The starting design was a nanobody (VHH) modelled against a bacterial DUF433 domain-containing protein, where it sat on a surface formed largely by loops. All structures and all gains or losses in binding were computed, and none was checked by experiment.

Target sequence: MGMSFEKGPLMLELDRITQQPEVMGGKACIRGMRVTVSTVVGQIGAGYTVDEVLADYPYLEREDIMQALRYAAWRAEEREVQLAGGT

Starting nanobody sequence: QWQLVESGGGLVQAGGSLRLSCTASGFTFSKLDMGWYRQTAGNEREWVAFITTGGGPVYADSVKGRFTISRDNAKNTVYLQMNSLKPEDTAVYYCAAYSGIGDVRETYWGQGTPVTVSS

The two are predicted to dock like this:
């Protein structure tokens, strides 16, 4: 993973999700904006509708929210990695 | 101590042009996303345009093709070039700055610059 890594193979379908070291500390963000995926997903999880999120973040589009949710779903699929030395 | 200072508003005839400026101080400007909003009497603020730190612009549908947002990081300034102005564009225009130092996004507002488009 390089510092300027934009997306992996799965993220070819998530073309609105970006990860840049200089933006929000390298967190996943929407189209290079200082709006994190966790912020968008957190709003939906708090019970805001998609339309309510778009009203608060009018520079976003509906697909941005859908891709943020899909990215979060992908990240929630954990893969356990056995490390040398255990735990 | 931060400041956002808008300028360039005024009276213009329909079909005319204006260029708004917003100069930021007390920020690391190259790390700010910037935006423009506008507000008419009795209504909520309406988003107009947004620009990332890398210069990627986004526009509200009502202004696409007529307005251009740009930034000059050397001057700590964001611009809104407004062409083909309509009476419906009459509003107070506000500069917005979005920081993301740490894990929290903060939004900062300017004082506004009035624009009147006469028919």
């Amino acid at each position: 993973m390089g510092m300027s890594f934009e997306k992996g193979p799965l993220m070819l379908e998530l073309d609105r999700i970006t990860q840049q070291p200089e933006v929000m500390g390298g967190k996943a963000c929407i189209r290079g904006m200082r709006v994190t995926v966790s912020t968008v997903v957190g709003q939906i999880g708090a019970g805001y509708t998609v339309d309510e999120v778009l009203a608060d973040y009018p520079y976003l589009e509906r697909e941005d929210i859908m891709q943020a949710l899909r990215y979060a779903a992908w990240r929630a699929e954990e893969r356990e990695v056995q490390l040398a030395g255990g735990t | 101590q931060w400041q956002l200072v808008e300028s360039g508003g005024g009276l213009v005839q329909a079909g005319g042009s204006l260029r708004l400026s917003c100069t930021a101080s007390g920020f690391t400007f190259s790390k700010l996303d910037m935006g423009w909003y506008r507000q008419t009497a009795g209504n909520e603020r309406e988003w107009v345009a947004f620009i990332t730190t890398g210069g990627g612009p986004v526009y509200a549908d009502s202004v696409k093709g007529r307005f251009t947002i740009s930034r000059d990081n050397a001057k700590n300034t964001v611009y809104l070039q407004m062409n083909s102005l309509k009476p419906e564009d009459t509003a107070v225009y506000y500069c917005a700055a979005y920081s993301g130092i740490g894990d929290v996004r903060e939004t900062y507002w300017g004082q506004g610059t009035p624009v009147t488009v006469s028919s």

Residues were numbered sequentially along each chain, without an antibody scheme. The binder's Lys31, Asp33 and Arg105 hydrogen-bonded to target Arg34, and Arg105 also to target Tyr59. In CDR2, Phe50 and Thr52 rested against target Met33, while framework residues Tyr37 and Trp47 covered target Pro58. Binder Trp47, Phe50 and Tyr98 gathered around target Tyr59, and Asp103 in CDR3 lay against target Lys27.

The first mutant carried K31D in CDR1, where the lysine had made a backbone hydrogen bond to target Arg34. It ranked far better than the starting design and became the current lead. Asp31 kept the backbone bond and added a salt bridge to Arg34. Replacing a positive charge with a negative one beside an arginine probably turned repulsion into attraction.

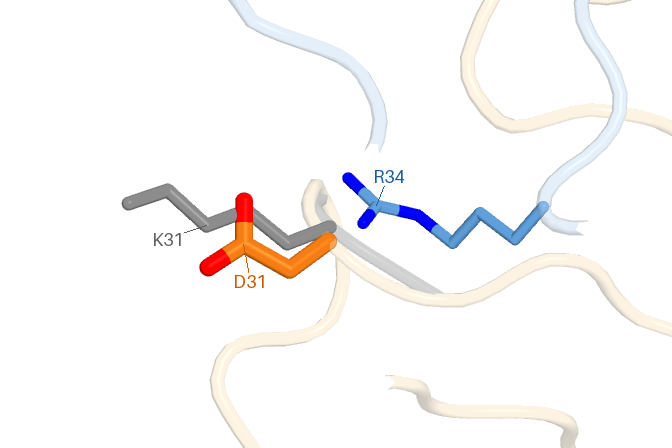
The K31D site, with the old side chain in gray, the new one in orange and target Arg34 in blue. Only one of the repeated predictions is pictured each time, with dashes for its possible hydrogen bonds; only those that persist from model to model count as bonds in the text.

D33E lengthened a CDR1 aspartate that lay against target Arg34 and hydrogen-bonded to its backbone. The ranking hardly moved, and the lead kept Asp33. Glu33 preserved those contacts and reached target Met33, but binder Asp31 lost its backbone bond and binder Asp103 lost a salt bridge to target Lys27. The gain and the losses may have cancelled.

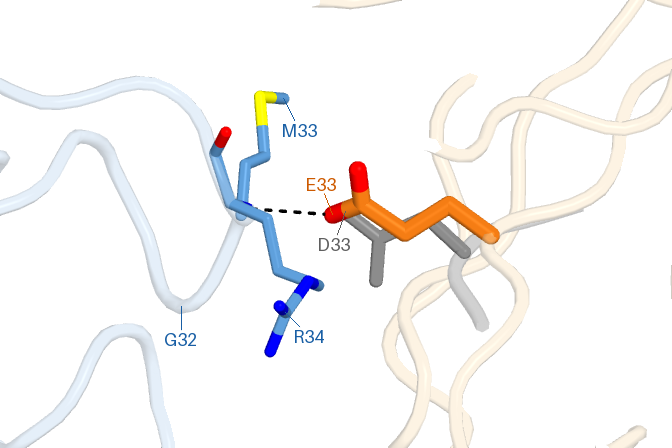
D33E beside target Gly32, Met33 and Arg34.

In CDR2, V58F replaced a valine that only grazed target Arg31, Met33 and Tyr59. This mutant ranked better and was carried forward. Phe58 settled against Arg31 and Met33, suggesting that the ring filled space the valine could not reach. The improvement came despite the loss of the salt bridge between binder Asp103 and target Lys27.

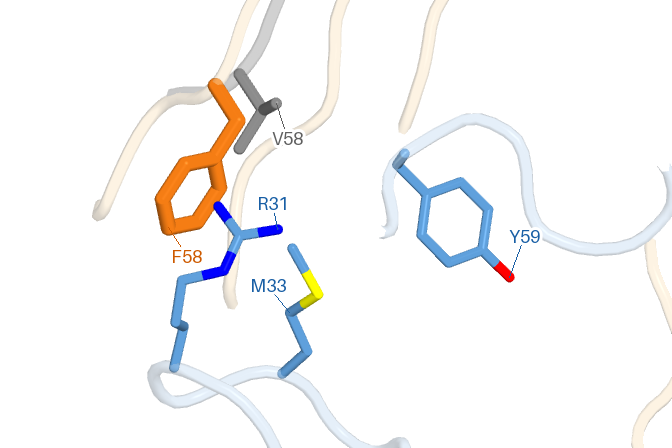
V58F with target Arg31, Met33 and Tyr59.

The next mutant combined D31K with F58I, altering both the aspartate bonded to target Arg34 and the ring lying on target Arg31 and Met33. It ranked far worse than the current lead. No reliable placement on the target was obtained, so its contacts could not be read. Renewed charge repulsion and loss of the ring were both plausible causes.

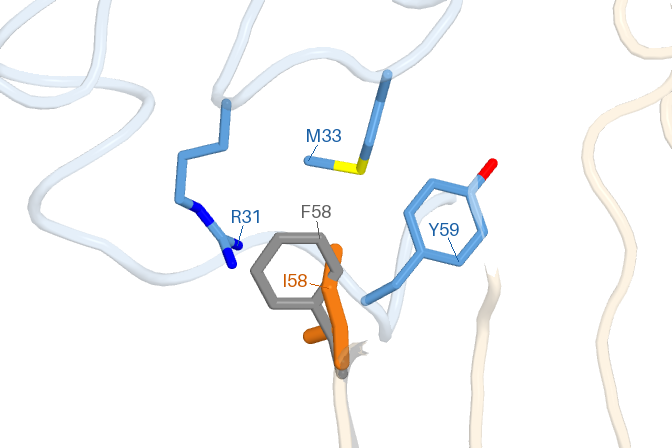
The F58I mutation of the double mutant, with target Arg31, Met33 and Tyr59.

D31W was paired with D103S. In the lead, Asp31 made its backbone bond to target Arg34, while Asp103 only brushed target Ser38 and Thr39. The pair ranked worse and was dropped. Trp31 retained the backbone bond, and Ser103 lightly touched Thr39. The contacts changed too little to explain the result, although removing negative charges near a basic patch of the target may have mattered.

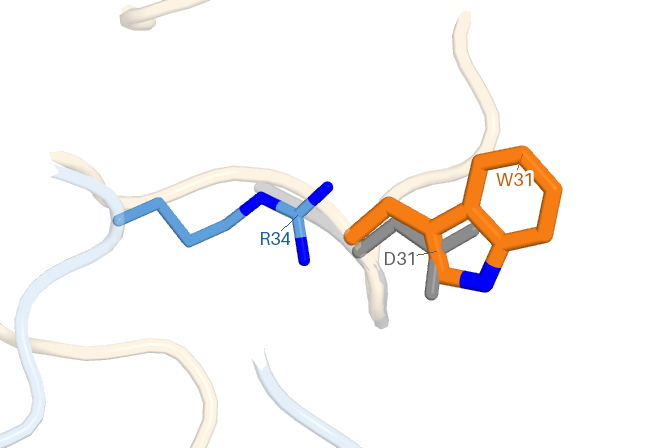
D31W next to target Arg34.

F58I was then made alone, exchanging the ring on target Arg31 and Met33 for a branched aliphatic side chain. The mutant ranked far worse. Ile58 still met Met33 but no longer lay against Arg31, and binder Thr52 lost contact with target Gly32. Hydrophobicity alone thus seemed insufficient here, perhaps because a flat ring could span both the arginine and the methionine.

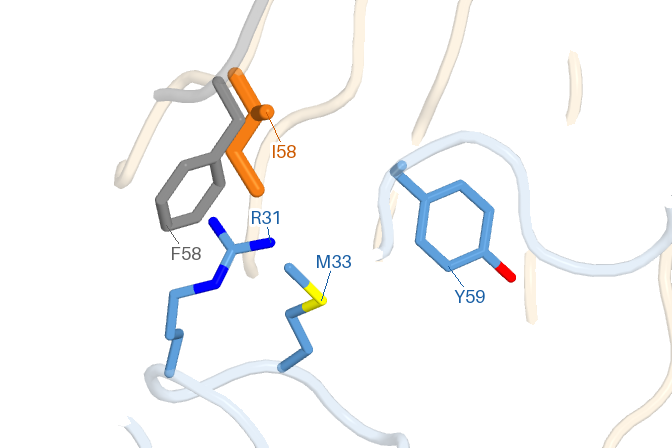
F58I with target Arg31, Met33 and Tyr59.

Two glycines were replaced together in G56L and G100Y. Gly56 in CDR2 had no persistent target contact, and Gly100 in CDR3 only skimmed target Met24. The combination ranked better and became the current lead. Tyr100 lay against target Arg34, whereas Leu56 made only slight contact with target Arg31 and Gly32.

Nearby, binder Asp33 exchanged its earlier contacts with Arg34 for a salt bridge, and binder Asp103 gained a salt bridge to target Lys27 and a hydrogen bond to target Thr36. Binder Thr52 no longer rested on target Gly32. The tyrosine may have helped position Arg34 for pairing with Asp33, but the benefit could not be assigned to either mutation alone.

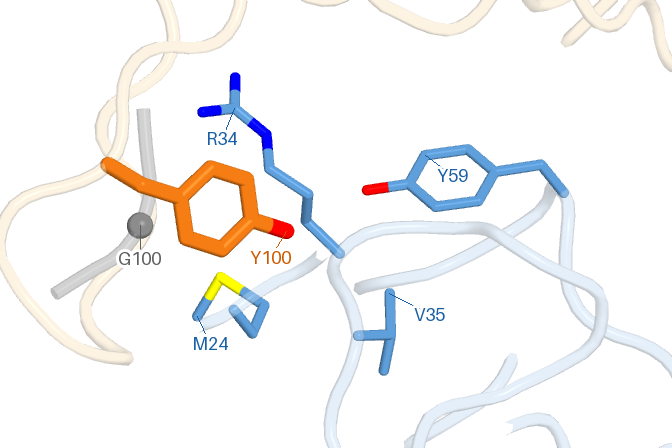
G100Y among target Met24, Arg34, Val35 and Tyr59.

D31I and L32I altered neighbouring CDR1 residues, the first bonded through the backbone to target Arg34 and the second scarcely in contact with it. Together they ranked far worse. Ile31 kept the backbone bond, and Ile32 made no lasting contact. Binder Asp33 reverted from its salt bridge to its earlier contacts, and binder Asp103 lost its bonds to target Lys27 and Thr36. Either the missing charge or a reshaped loop could have unsettled this polar network.

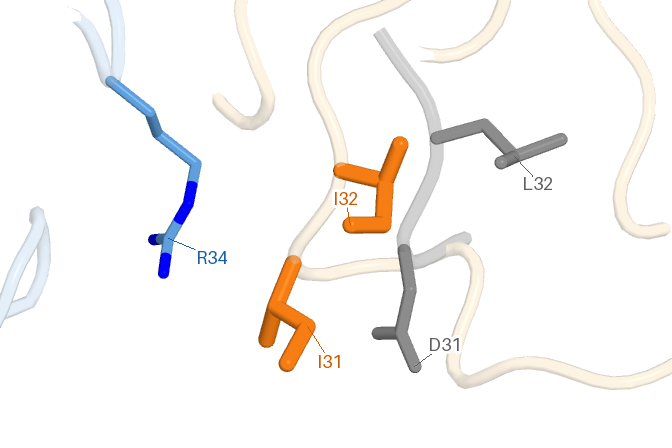
D31I and L32I beside target Arg34.

D33S and D103N neutralized two acidic residues. Asp33 had been paired with target Arg34, and Asp103 with target Lys27 while also hydrogen-bonding to target Thr36 and Ser38. The result ranked far worse than the lead, and its position on the target was uncertain. Neutral polar groups apparently could not replace one or both of the charges.

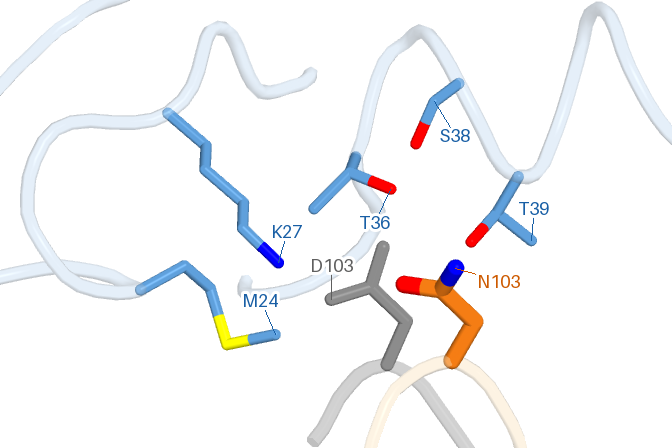
D103N laid onto the lead's pose, with target Met24, Lys27, Thr36, Ser38 and Thr39.

Within CDR3, Y98D and Y100L removed the rings resting on target Tyr59 and Arg34, respectively. This mutant also ranked far worse. Asp98 hydrogen-bonded to Tyr59 and Leu100 lay against target Met24, while binder Asp33 lost its salt bridge to Arg34. The new contacts probably did not compensate for the lost aromatic surfaces, though each mutation's share remained unresolved.

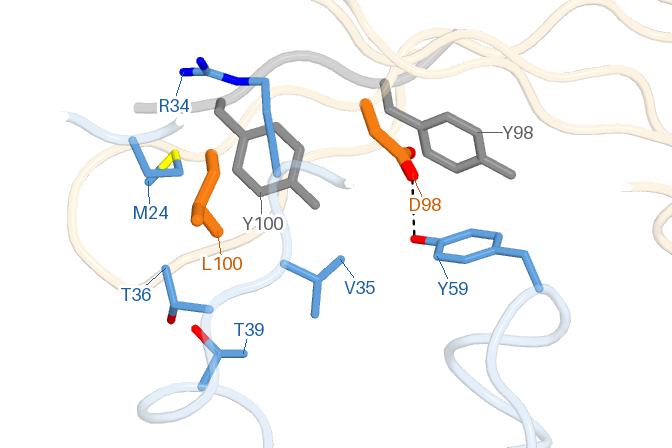
Y98D and Y100L with target residues including Met24, Arg34 and Tyr59.

F58I was next combined with R105P. Phe58 covered target Arg31 and Met33, while Arg105 in CDR3 held target Asp56 by a salt bridge and a hydrogen bond to its backbone, lay along target Tyr57 and hydrogen-bonded to target Tyr59. The mutant ranked far worse and gave no dependable model of the complex. Proline could not supply the arginine's polar bonds, but F58I had already been costly alone, so the proline's contribution was unclear.

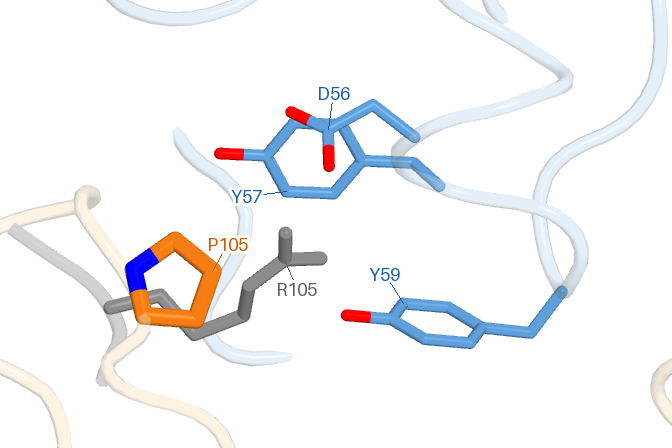
R105P overlaid on the lead's pose, with target Asp56, Tyr57 and Tyr59.

R105V changed only the arginine that engaged target Asp56, Tyr57 and Tyr59. A far worse ranking followed, again without a well-defined placement. This showed that the position mattered in its own right, presumably because a short, nonpolar side chain lacked both the reach and the charge to engage Asp56.

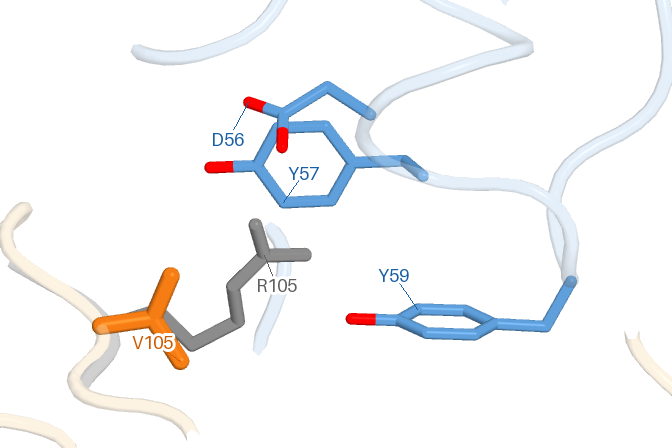
R105V placed on the lead's pose, with target Asp56, Tyr57 and Tyr59.

F50M put a flexible side chain in place of the CDR2 ring that contacted target Met33 and Tyr59. It ranked about level with the lead, which retained Phe50. Met50 touched the same residues, although binder Asp103 lost its hydrogen bond to target Ser38. Hydrophobic bulk seemed to be enough at this position, with or without a ring.

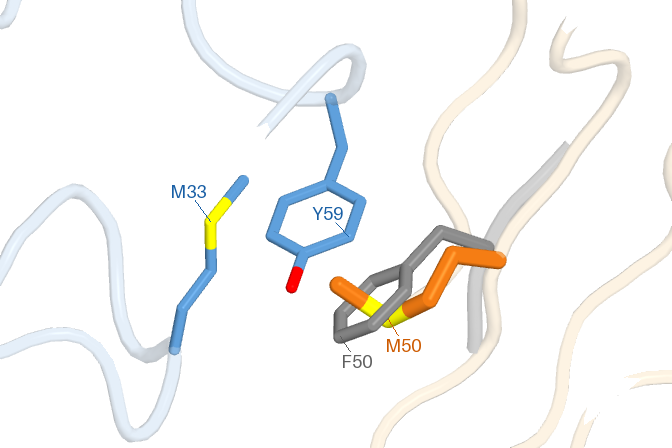
F50M with target Met33 and Tyr59.

In D33Y, a tyrosine replaced the aspartate salt-bridged to target Arg34. The mutant ranked far worse and could not be positioned with confidence. Since glutamate had been tolerated here in an earlier lead, the likely cause was the missing negative charge, the bulk of the ring, or both.

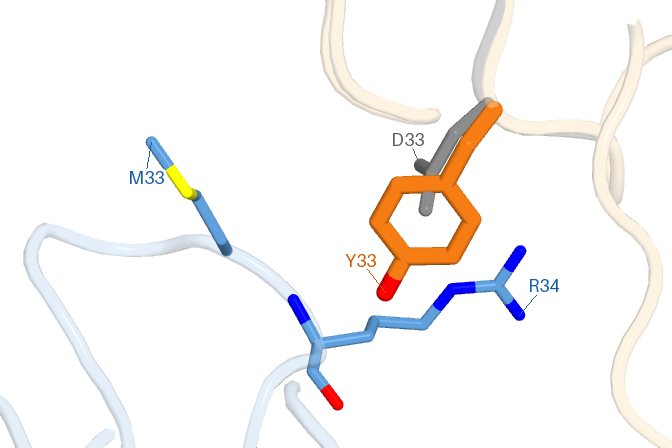
D33Y laid onto the lead's pose, with target Met33 and Arg34.

Y98S shortened the CDR3 residue lying against target Tyr59. This single mutation ranked far worse, and no trustworthy arrangement of the complex emerged. Serine kept a hydroxyl group but lacked the ring, which pointed to the aromatic surface as the useful part of Tyr98, in keeping with the mutant that contained Y98D.

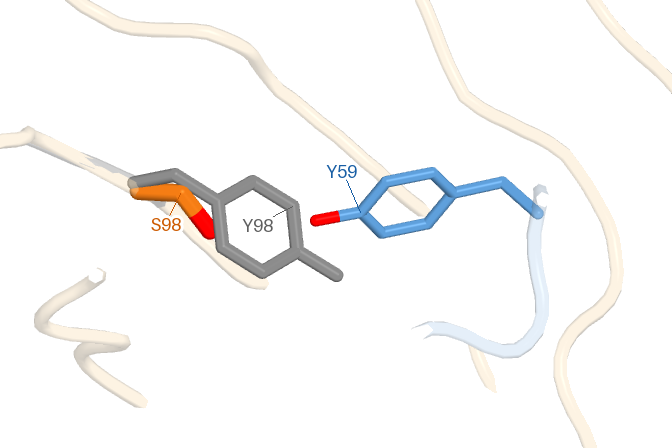
Y98S overlaid on the lead's pose, beside target Tyr59.

G102R introduced a long, charged side chain at a CDR3 glycine that had only grazed target Met24. It ranked worse than the current lead. Arg102 found no stable partner, and the adjacent Asp103 lost its hydrogen bonds to target Thr36 and Ser38 while coming to rest against Met24. The glycine may have allowed a loop shape that held Asp103 in place.

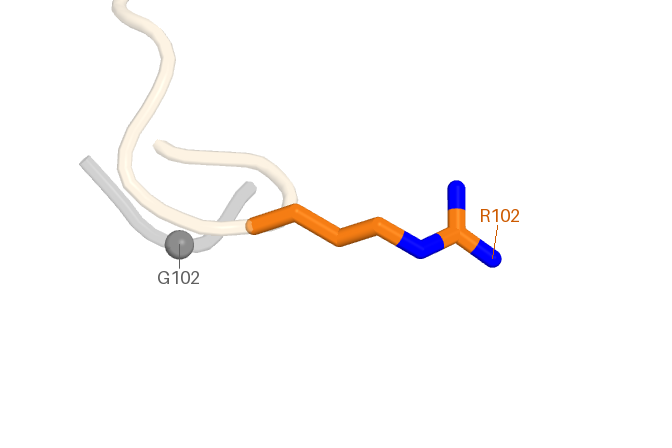
The G102R site, with no target residue close enough to be drawn.

F58Y added a hydroxyl group to the ring on target Arg31 and Met33. The ranking was essentially unchanged, and Phe58 stayed in the lead. Tyr58 preserved both contacts and hydrogen-bonded to the backbone of Arg31. The ring appeared to provide the benefit, with the added bond perhaps only repaying the cost of removing the hydroxyl from water.

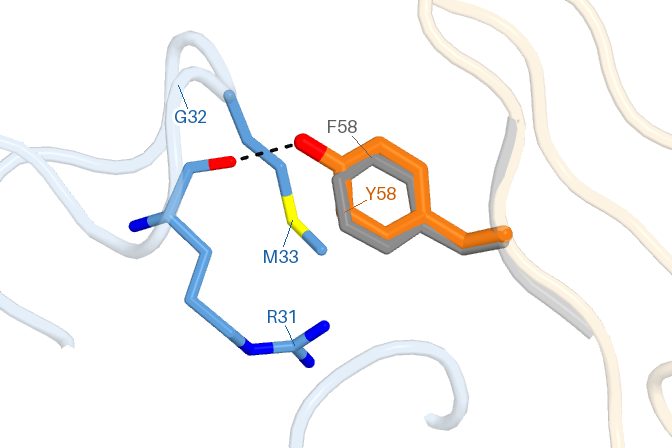
F58Y with target Arg31, Gly32 and Met33.

R105M substituted a long, uncharged side chain for the arginine that engaged target Asp56, Tyr57 and Tyr59. It ranked far worse. Met105 merely brushed the tyrosines and made no bond to Asp56, and binder Asp103 lost its hold on target Thr36 and Ser38. Length alone therefore seemed unable to replace the charged, hydrogen-bonding tip of arginine.

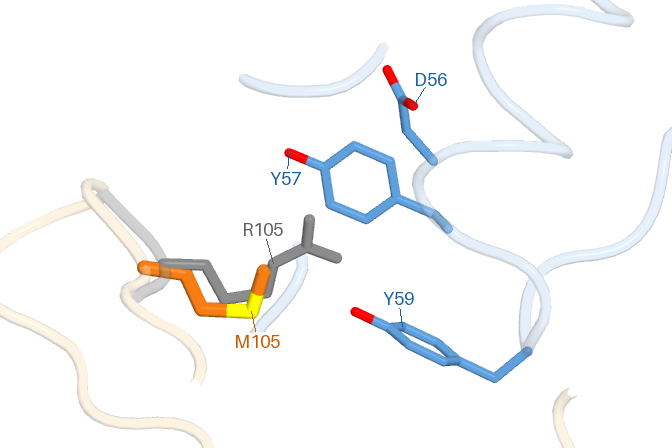
R105M with target Asp56, Tyr57 and Tyr59.

The best design overall carried K31D, G56L, V58F and G100Y. It ranked far better than the starting design, and its interface was predicted with confidence.

Final nanobody sequence: QWQLVESGGGLVQAGGSLRLSCTASGFTFSDLDMGWYRQTAGNEREWVAFITTGGLPFYADSVKGRFTISRDNAKNTVYLQMNSLKPEDTAVYYCAAYSYIGDVRETYWGQGTPVTVSS

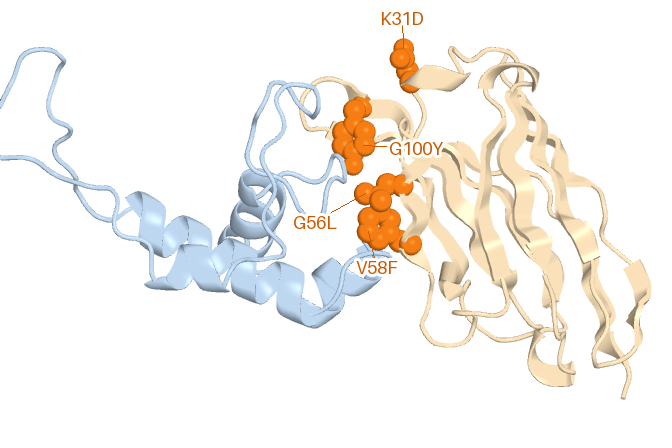
The whole final complex, with the target in pale blue, the binder in pale orange and the side chains that differ from the start as orange spheres.

Taken together, the predictions favored a binder that matched the charges of this target's site and covered the surface between them with rings. Acidic side chains at binder positions 31 and 33 suited target Arg34, and arginine at 105 suited target Asp56 and the nearby tyrosines. Binder Asp103 complemented target Lys27, Thr36 and Ser38, although it was never mutated alone. Phenylalanine or tyrosine at 58 was preferred over target Arg31 and Met33, as was tyrosine at 98 against target Tyr59, while position 50 accepted phenylalanine or methionine. Binder Leu56 and Tyr100 were favored as a pair, and the unvaried framework residues Tyr37 and Trp47 continued to cover target Pro58.

The predictions argued against lysine at binder position 31, a bulky neutral residue at 33, branched aliphatic side chains at 58, small polar ones at 98, arginine in place of Gly102, and uncharged replacements for Arg105.